# Designing a nanobody against a YlbF family regulator

The target is a YlbF family regulator: MNVYDEAHALARALKESPEYTTYLALKEKVSENDDLSASINDFQAKQFQLQAQQVLGGEMGSDMMEQIQNLYQILLKDPLAAQYLQAEFAFTRLVSDVYGILGEVIRLGPQE

The starting nanobody, numbered sequentially along its chain: QVQLVESGGGLVQAGGSLRLSCAASGSTSGWTTTGWYRQAPGKQRELVATIFGETNINYADSVKGRFTISRDNAKNTVYLQMNSLKPEDTAVYYCRHLRQRFRIIFSYWGQGTQVTVSS

The two are predicted to dock like this:
């Protein structure tokens, strides 16, 4: 058993997963609409900013969470945006589960 | 893997200036955020400055008006310009880089660079 061969097999399985292929198909459709793409990117950038401030140790305001929620509600009114965000979440969950499996073997970062 | 290398530290007299650099190697994707921290002997590490995305910049009160954080995306480098340095600024300075991919945040630290401000 070769660790690198198994890693490539995992990468292939991820690329062939219904979660990834659905995500890519919807991403392509979103990319055809500049206004929608910009709105989704704005939403995702704000989500990252909130997470990054928490990680860096900055102060977090409830108004940023409210802004994110308001943008989300607006995006859900567009069926393509709703489908895209759900597909992105599903693939993200799959990837997170894979990292969780690896994490059972590899303990990274400061933990008790 | 992303590796961070700080440089630009050294010995400087009070009132002087230094520019720290934090160069990132390896490829990054998604949204990127950088913070500068410092740790003086016997003290806890403290956040000094942050840059989020393109325009969101914050400073600790103790350095506001004297320090400036900036980024050069072409060189994958973040800078900390430190002016009007005081002996109290003496510390090891660390950069920290956050990378996001599919809502997963990876955190990377540099090795640190010593800044010593003599009175």
């Amino acid at each position: 058993m070769n660790v690198y061969d198994e890693a490539h097999a995992l990468a292939r399985a991820l690329k062939e997963s219904p979660e990834y292929t659905t995500y890519l198909a919807l991403k392509e459709k979103v990319s055809e609409n500049d206004d929608l793409s910009a709105s989704i990117n704005d939403f995702q950038a704000k989500q990252f900013q909130l997470q990054a401030q928490q990680v860096l140790g900055g102060e977090m305001g409830s108004d940023m969470m409210e802004q994110i929620q308001n943008l989300y509600q607006i995006l859900l009114k567009d069926p393509l945006a709703a489908q895209y965000l759900q597909a992105e979440f599903a693939f993200t969950r799959l990837v997170s589960d894979v990292y969780g499996i690896l994490g059972e073997v590899i303990r990274l970062g400061p933990q008790e | 893997q992303v590796q961070l290398v700080e440089s630009g530290g050294g010995l400087v007299q009070a009132g002087g200036s230094l520019r720290l650099s934090c160069a990132a190697s390896g490829s990054t994707s998604g949204w990127t955020t950088t913070g500068w921290y410092r740790q003086a002997p016997g003290k806890q590490r403290e956040l000094v400055a942050t840059i989020f995305g393109e325009t969101n910049i914050n400073y600790a009160d103790s350095v506001k008006g004297r320090f400036t954080i900036s980024r050069d995306n072409a060189k994958n480098t973040v800078y900390l310009q430190m002016n009007s340095l005081k002996p109290e600024d003496t510390a090891v300075y660390y950069c920290r880089h956050l990378r996001q991919r599919f809502r997963i945040i990876f955190s990377y630290w540099g090795q640190g660079t010593q800044v010593t401000v003599s009175s």

Every structure here, and every gain, loss or tie in affinity, is a computed estimate rather than a measurement.

## 1. L98R

The L98R variant's predicted affinity sinks far below that of the parent, our starting design. In CDR3, L98 lies against the target's A52, V55 and L56, whereas the arginine variant cannot be placed reliably. This hydrophobic patch probably has little tolerance for a long, charged side chain.

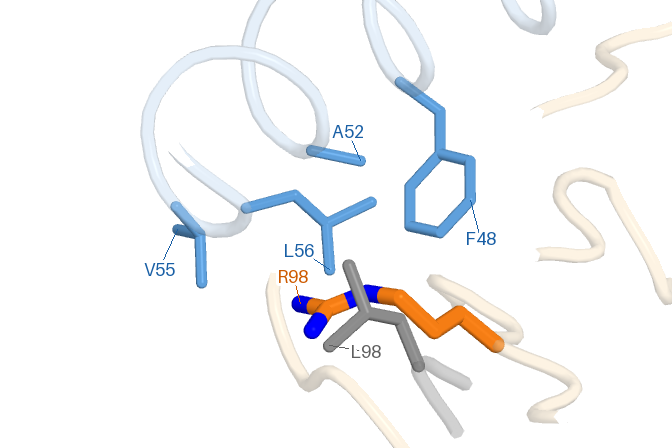
L98R beside target F48, A52, V55 and L56, with the old side chain gray, the new one orange and target residues blue. Only one of the repeated predictions is pictured each time, with dashes for its possible hydrogen bonds; only those that persist from model to model count as bonds in the text.

## 2. R96T

Within the binder's CDR3, R96T decreases predicted affinity. R96 hydrogen-bonds to the backbone of target V55, and with threonine no dependable binding arrangement emerges. Threonine is presumably too short to make that bond, so we keep arginine.

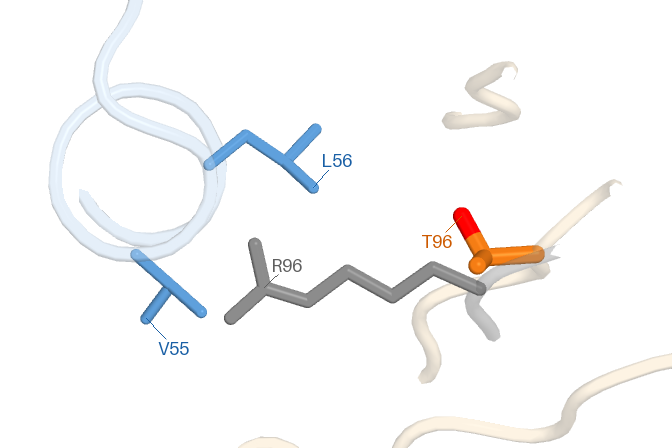
R96T with target V55 and L56.

## 3. W31F and R99Q

Next come W31F and R99Q, together probably tighter than the parent. In CDR1, W31 meets target A45 and F48, and the smaller phenylalanine adds N41 and Q44. Binder position 99, in CDR3, makes no lasting contact either way.

Elsewhere, binder N56 gains a hydrogen bond to target Q49, while binder T33 and F102 lose target A52 and Y23, respectively. We cannot credit either substitution alone, and both pass into the new parent.

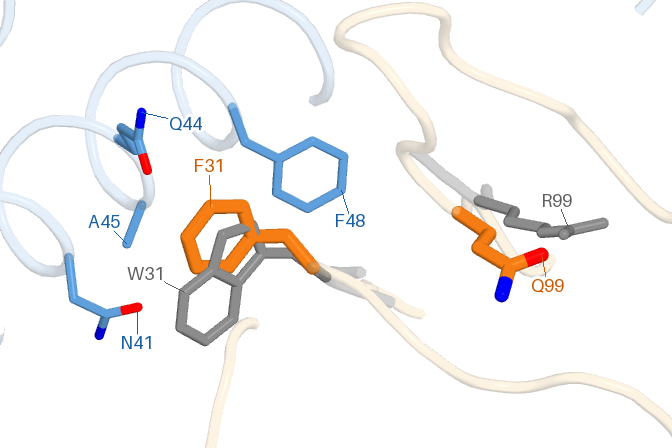
The W31F and R99Q variant near target N41, Q44, A45 and F48.

## 4. N56Q

Relative to the parent, N56Q makes the modeled interaction neither stronger nor weaker. Both amides at this CDR2 position hydrogen-bond to target Q49, so the extra length seems to add nothing. Asparagine stays.

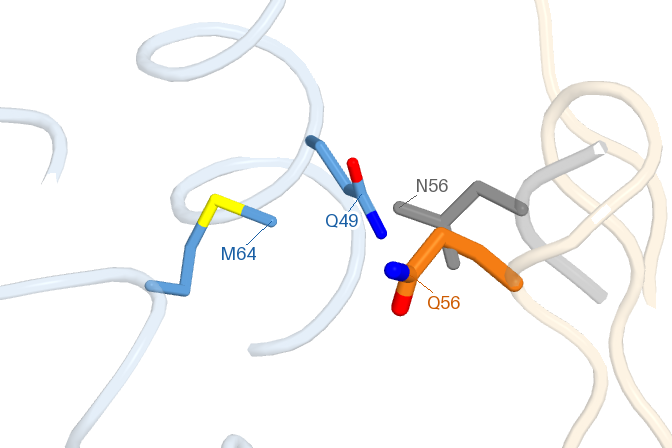
N56Q with target Q49 and M64.

## 5. T50Y

Here we model T50Y, and it appears to leave binding essentially unaffected. In CDR2, T50 rests against target L56. Tyrosine keeps that contact and also leans on target Q53 and hydrogen-bonds to it, but binder R103 loses a hydrogen bond to target Q47. These changes may cancel, and we keep threonine.

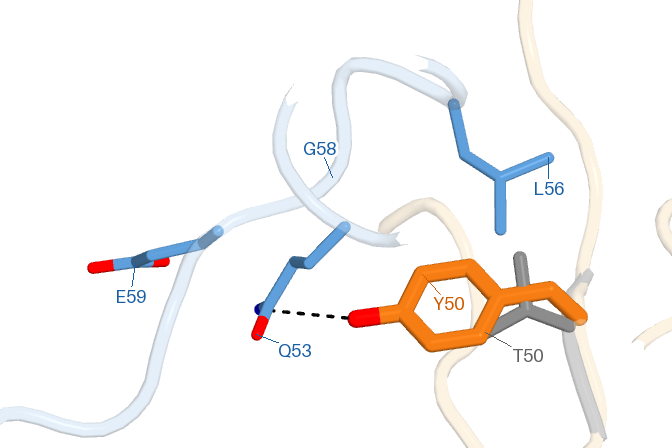
T50Y among target Q53, L56, G58 and E59.

## 6. Q100K and S107R

With Q100K and S107R, both in CDR3, predicted affinity falls below the parent's. Lysine retains glutamine's contact with target F48 and adds a hydrogen bond to Q51. S107 touches target E112 and shares a backbone hydrogen bond with it; arginine instead forms a salt bridge there and reaches target V55.

Binder R103 again loses its bond to target Q47, but that also happened with T50Y at no apparent cost. The contacts do not explain the drop, nor can we assign it to one substitution. Neither is kept.

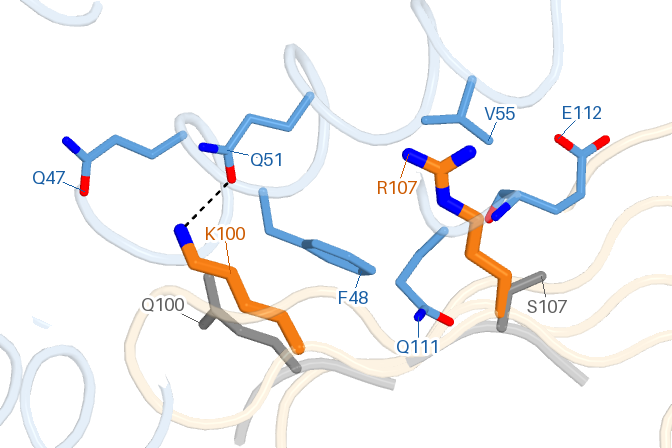
Q100K and S107R with target Q47, F48, Q51, V55, Q111 and E112.

## 7. F31I and S107D

Together, F31I and S107D scarcely alter predicted affinity. Isoleucine gives up phenylalanine's contacts with target N41, Q44, A45 and F48, while aspartate leaves target E112 and only grazes V55. Binder F102, meanwhile, picks up target Y23 and E88, so shifts elsewhere may compensate. The parent stands.

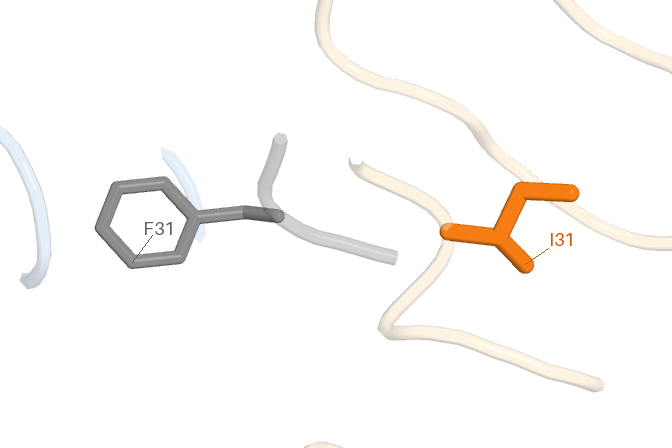
F31I, with the old binder laid onto the new pose and no target residue near enough to draw.

## 8. I105L and S107D

Now I105L with S107D: probably indistinguishable from the parent. In CDR3, I105 lies against target F48 and Q51, and leucine extends this to V55. Aspartate again forfeits target E112. Either branched hydrophobic residue seems to fit at 105, and we adopt neither substitution.

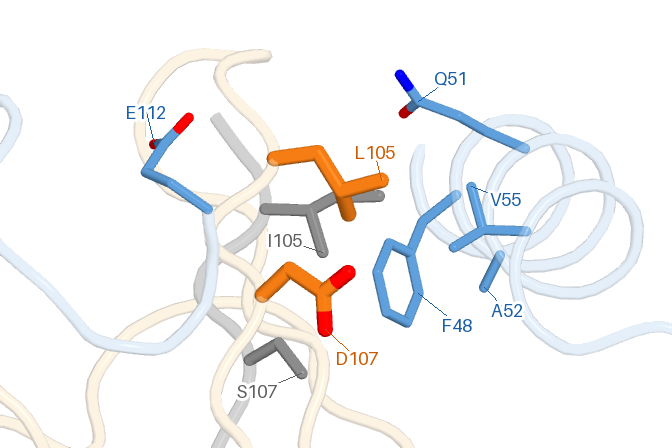
I105L and S107D with target F48, Q51, A52, V55 and E112.

## 9. N56Y

N56Y leaves the predicted interaction about as strong as the parent's. Tyrosine trades the hydrogen bond to target Q49 for packing against the same residue, suggesting that the bond is replaceable. We retain asparagine.

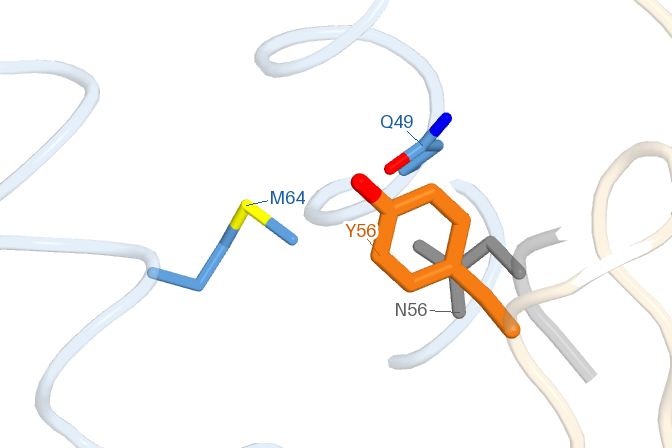
N56Y with target Q49 and M64.

## 10. L98F

When we model L98F, it appears to impair binding severely. Leucine's fit against target A52, V55 and L56 gives way to a complex too uncertain to interpret. Phenylalanine is hydrophobic, yet it suffers as arginine does, so size and shape probably matter here. Leucine stays.

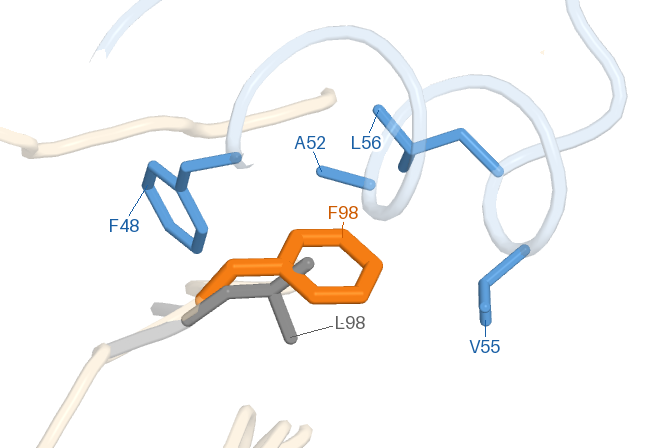
L98F against target F48, A52, V55 and L56.

## 11. S107D

With S107D alone, predicted affinity stays level with the parent's. The backbone hydrogen bond to target E112 disappears, aspartate just brushes target V55, and binder R96 gains contact with target L56. Like charges may keep aspartate away from E112, but that contact looks dispensable. The parent is unchanged.

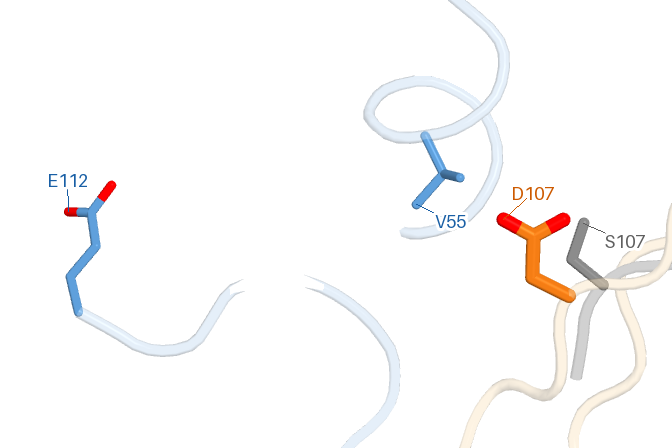
S107D with target V55 and E112.

## 12. F31L and S107D

Combining F31L with S107D makes little difference to predicted affinity. Leucine holds target A45 and F48 but releases N41 and Q44, and aspartate behaves as before. Binder I104 gains target V95 and S96. Since S107D alone is neutral, position 31 apparently does not need a ring. Neither substitution goes forward.

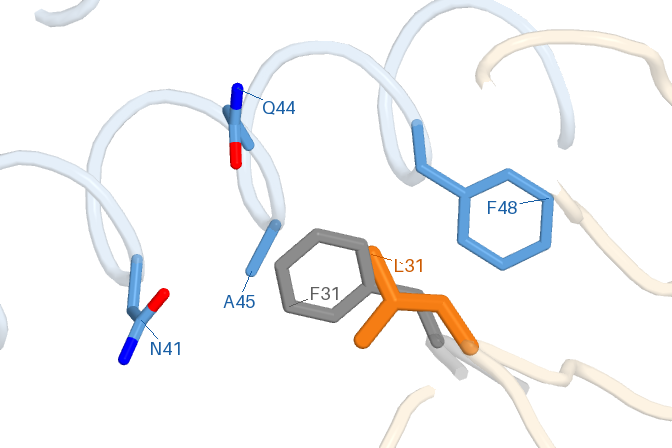
F31L with target N41, Q44, A45 and F48.

## 13. F102L

Next is F102L, probably tighter than the parent. In CDR3, F102 contacts target F91 and V95, and leucine adds Y23 and T92. Its neighbors gain too: binder R103 makes a backbone hydrogen bond to target T92, and binder I104 meets target T92 and V95. The smaller side chain plausibly lets the loop settle closer to these helices. This becomes our parent.

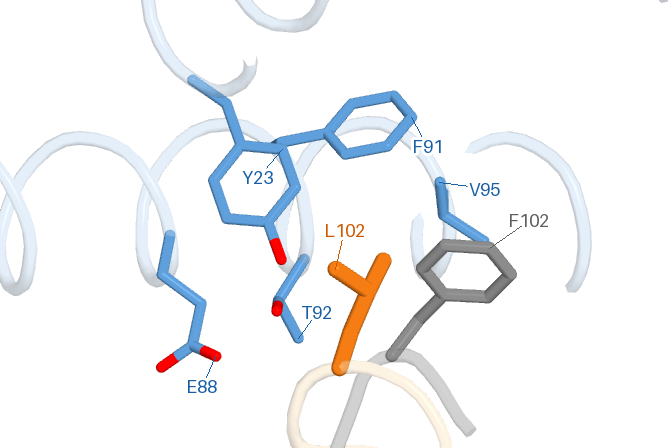
F102L among target Y23, E88, F91, T92 and V95.

## 14. T33R

Relative to this parent, T33R makes the predicted interaction much weaker. In CDR1, T33 sits against target F48, and with arginine the binder finds no convincing placement. There is probably too little room for a large, charged group beside that ring, so we discard the substitution.

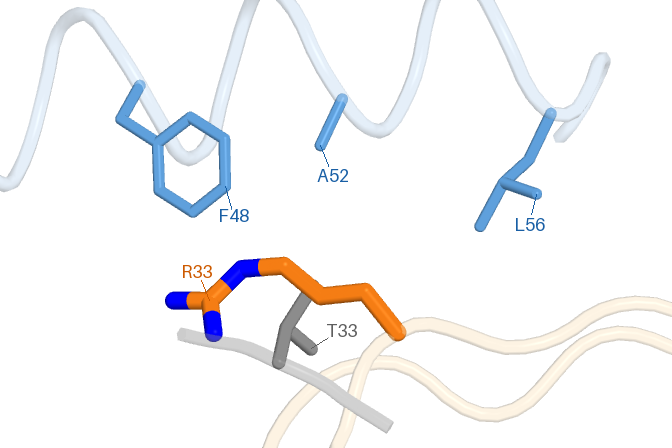
T33R facing target F48, A52 and L56.

## 15. T33A

Modeled at the same position, T33A appears to enhance binding. Alanine preserves threonine's contact with target F48, and the binder's framework L47 now reaches target G57. Removing bulk and a hydroxyl may allow a closer approach to this nonpolar surface. We carry alanine forward.

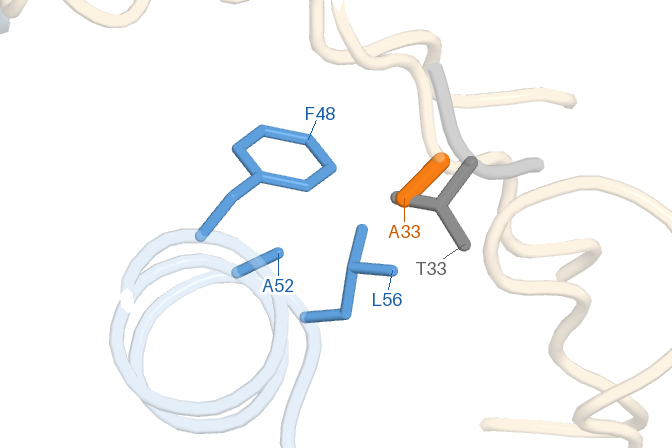
T33A facing target F48, A52 and L56.

## 16. T50S

The T50S variant's affinity probably stays level with the new parent's. Without threonine's methyl group, serine only skims target L56, and binder L47 loses target G57. Neither contact seems decisive, which also cautions us against attributing alanine's benefit to the G57 contact. Threonine remains.

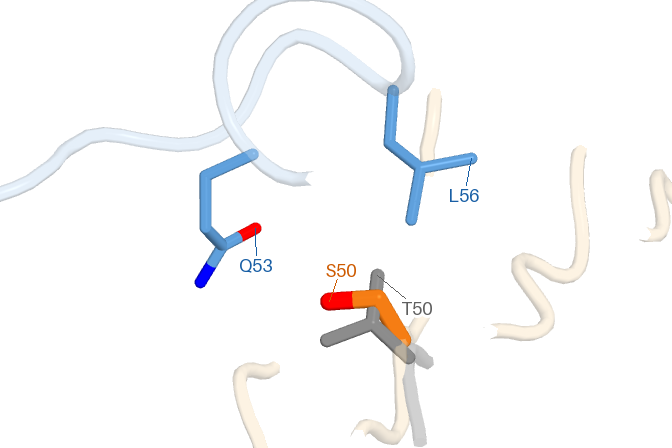
T50S with target Q53 and L56.

## 17. T55S

Within CDR2, T55S does not appreciably alter predicted affinity. Neither side chain engages the target consistently, which probably explains the tie. We keep the parent.

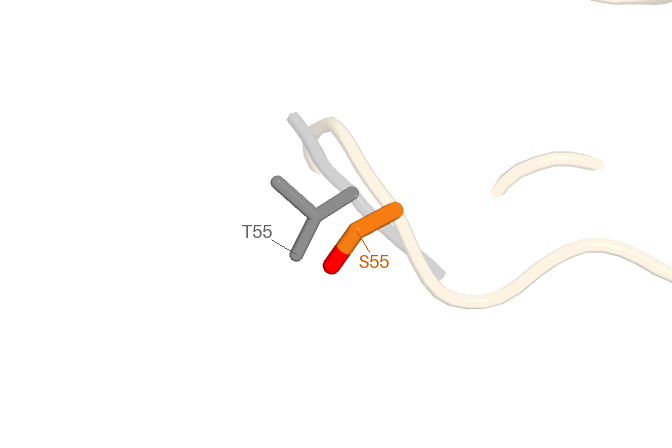
T55S, with no target residue close enough to draw.

## What the predictions favor

The best design carries W31F, T33A, R99Q and F102L, and is predicted to bind far better than the starting nanobody, with a confidently modeled interface.

Its sequence: QVQLVESGGGLVQAGGSLRLSCAASGSTSGFTATGWYRQAPGKQRELVATIFGETNINYADSVKGRFTISRDNAKNTVYLQMNSLKPEDTAVYYCRHLQQRLRIIFSYWGQGTQVTVSS

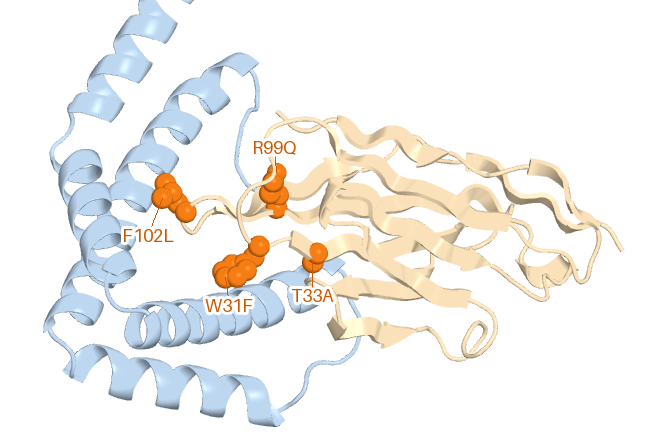
The final complex, with the target pale blue, the binder pale orange and side chains that differ from the start as orange spheres.

The predictions favor a close fit along the target helix bearing F48, A52, V55 and L56. On the binder, that means leucine at 98, a small nonpolar residue at 33, and arginine at 96 to reach the target's V55 backbone. Binder Y37 and F52 also contact this helix, though we never vary them.

On the target's second patch, around Y23, F91, T92 and V95, leucine is preferred to phenylalanine at binder position 102. Binder R103, I104 and F106, also untested, extend this contact to target E88 and Y99.

Binder positions 31 and 105 accept the hydrophobic alternatives we try, while 50, 55 and 56 are permissive, and 107 tolerates aspartate. The predictions argue against arginine or phenylalanine at 98, arginine at 33, threonine at 96, and the pairing of Q100K with S107R. Above all, this target appears to reward side chains sized to fit its hydrophobic patches, and an extra hydrogen bond or salt bridge is no guarantee of a gain.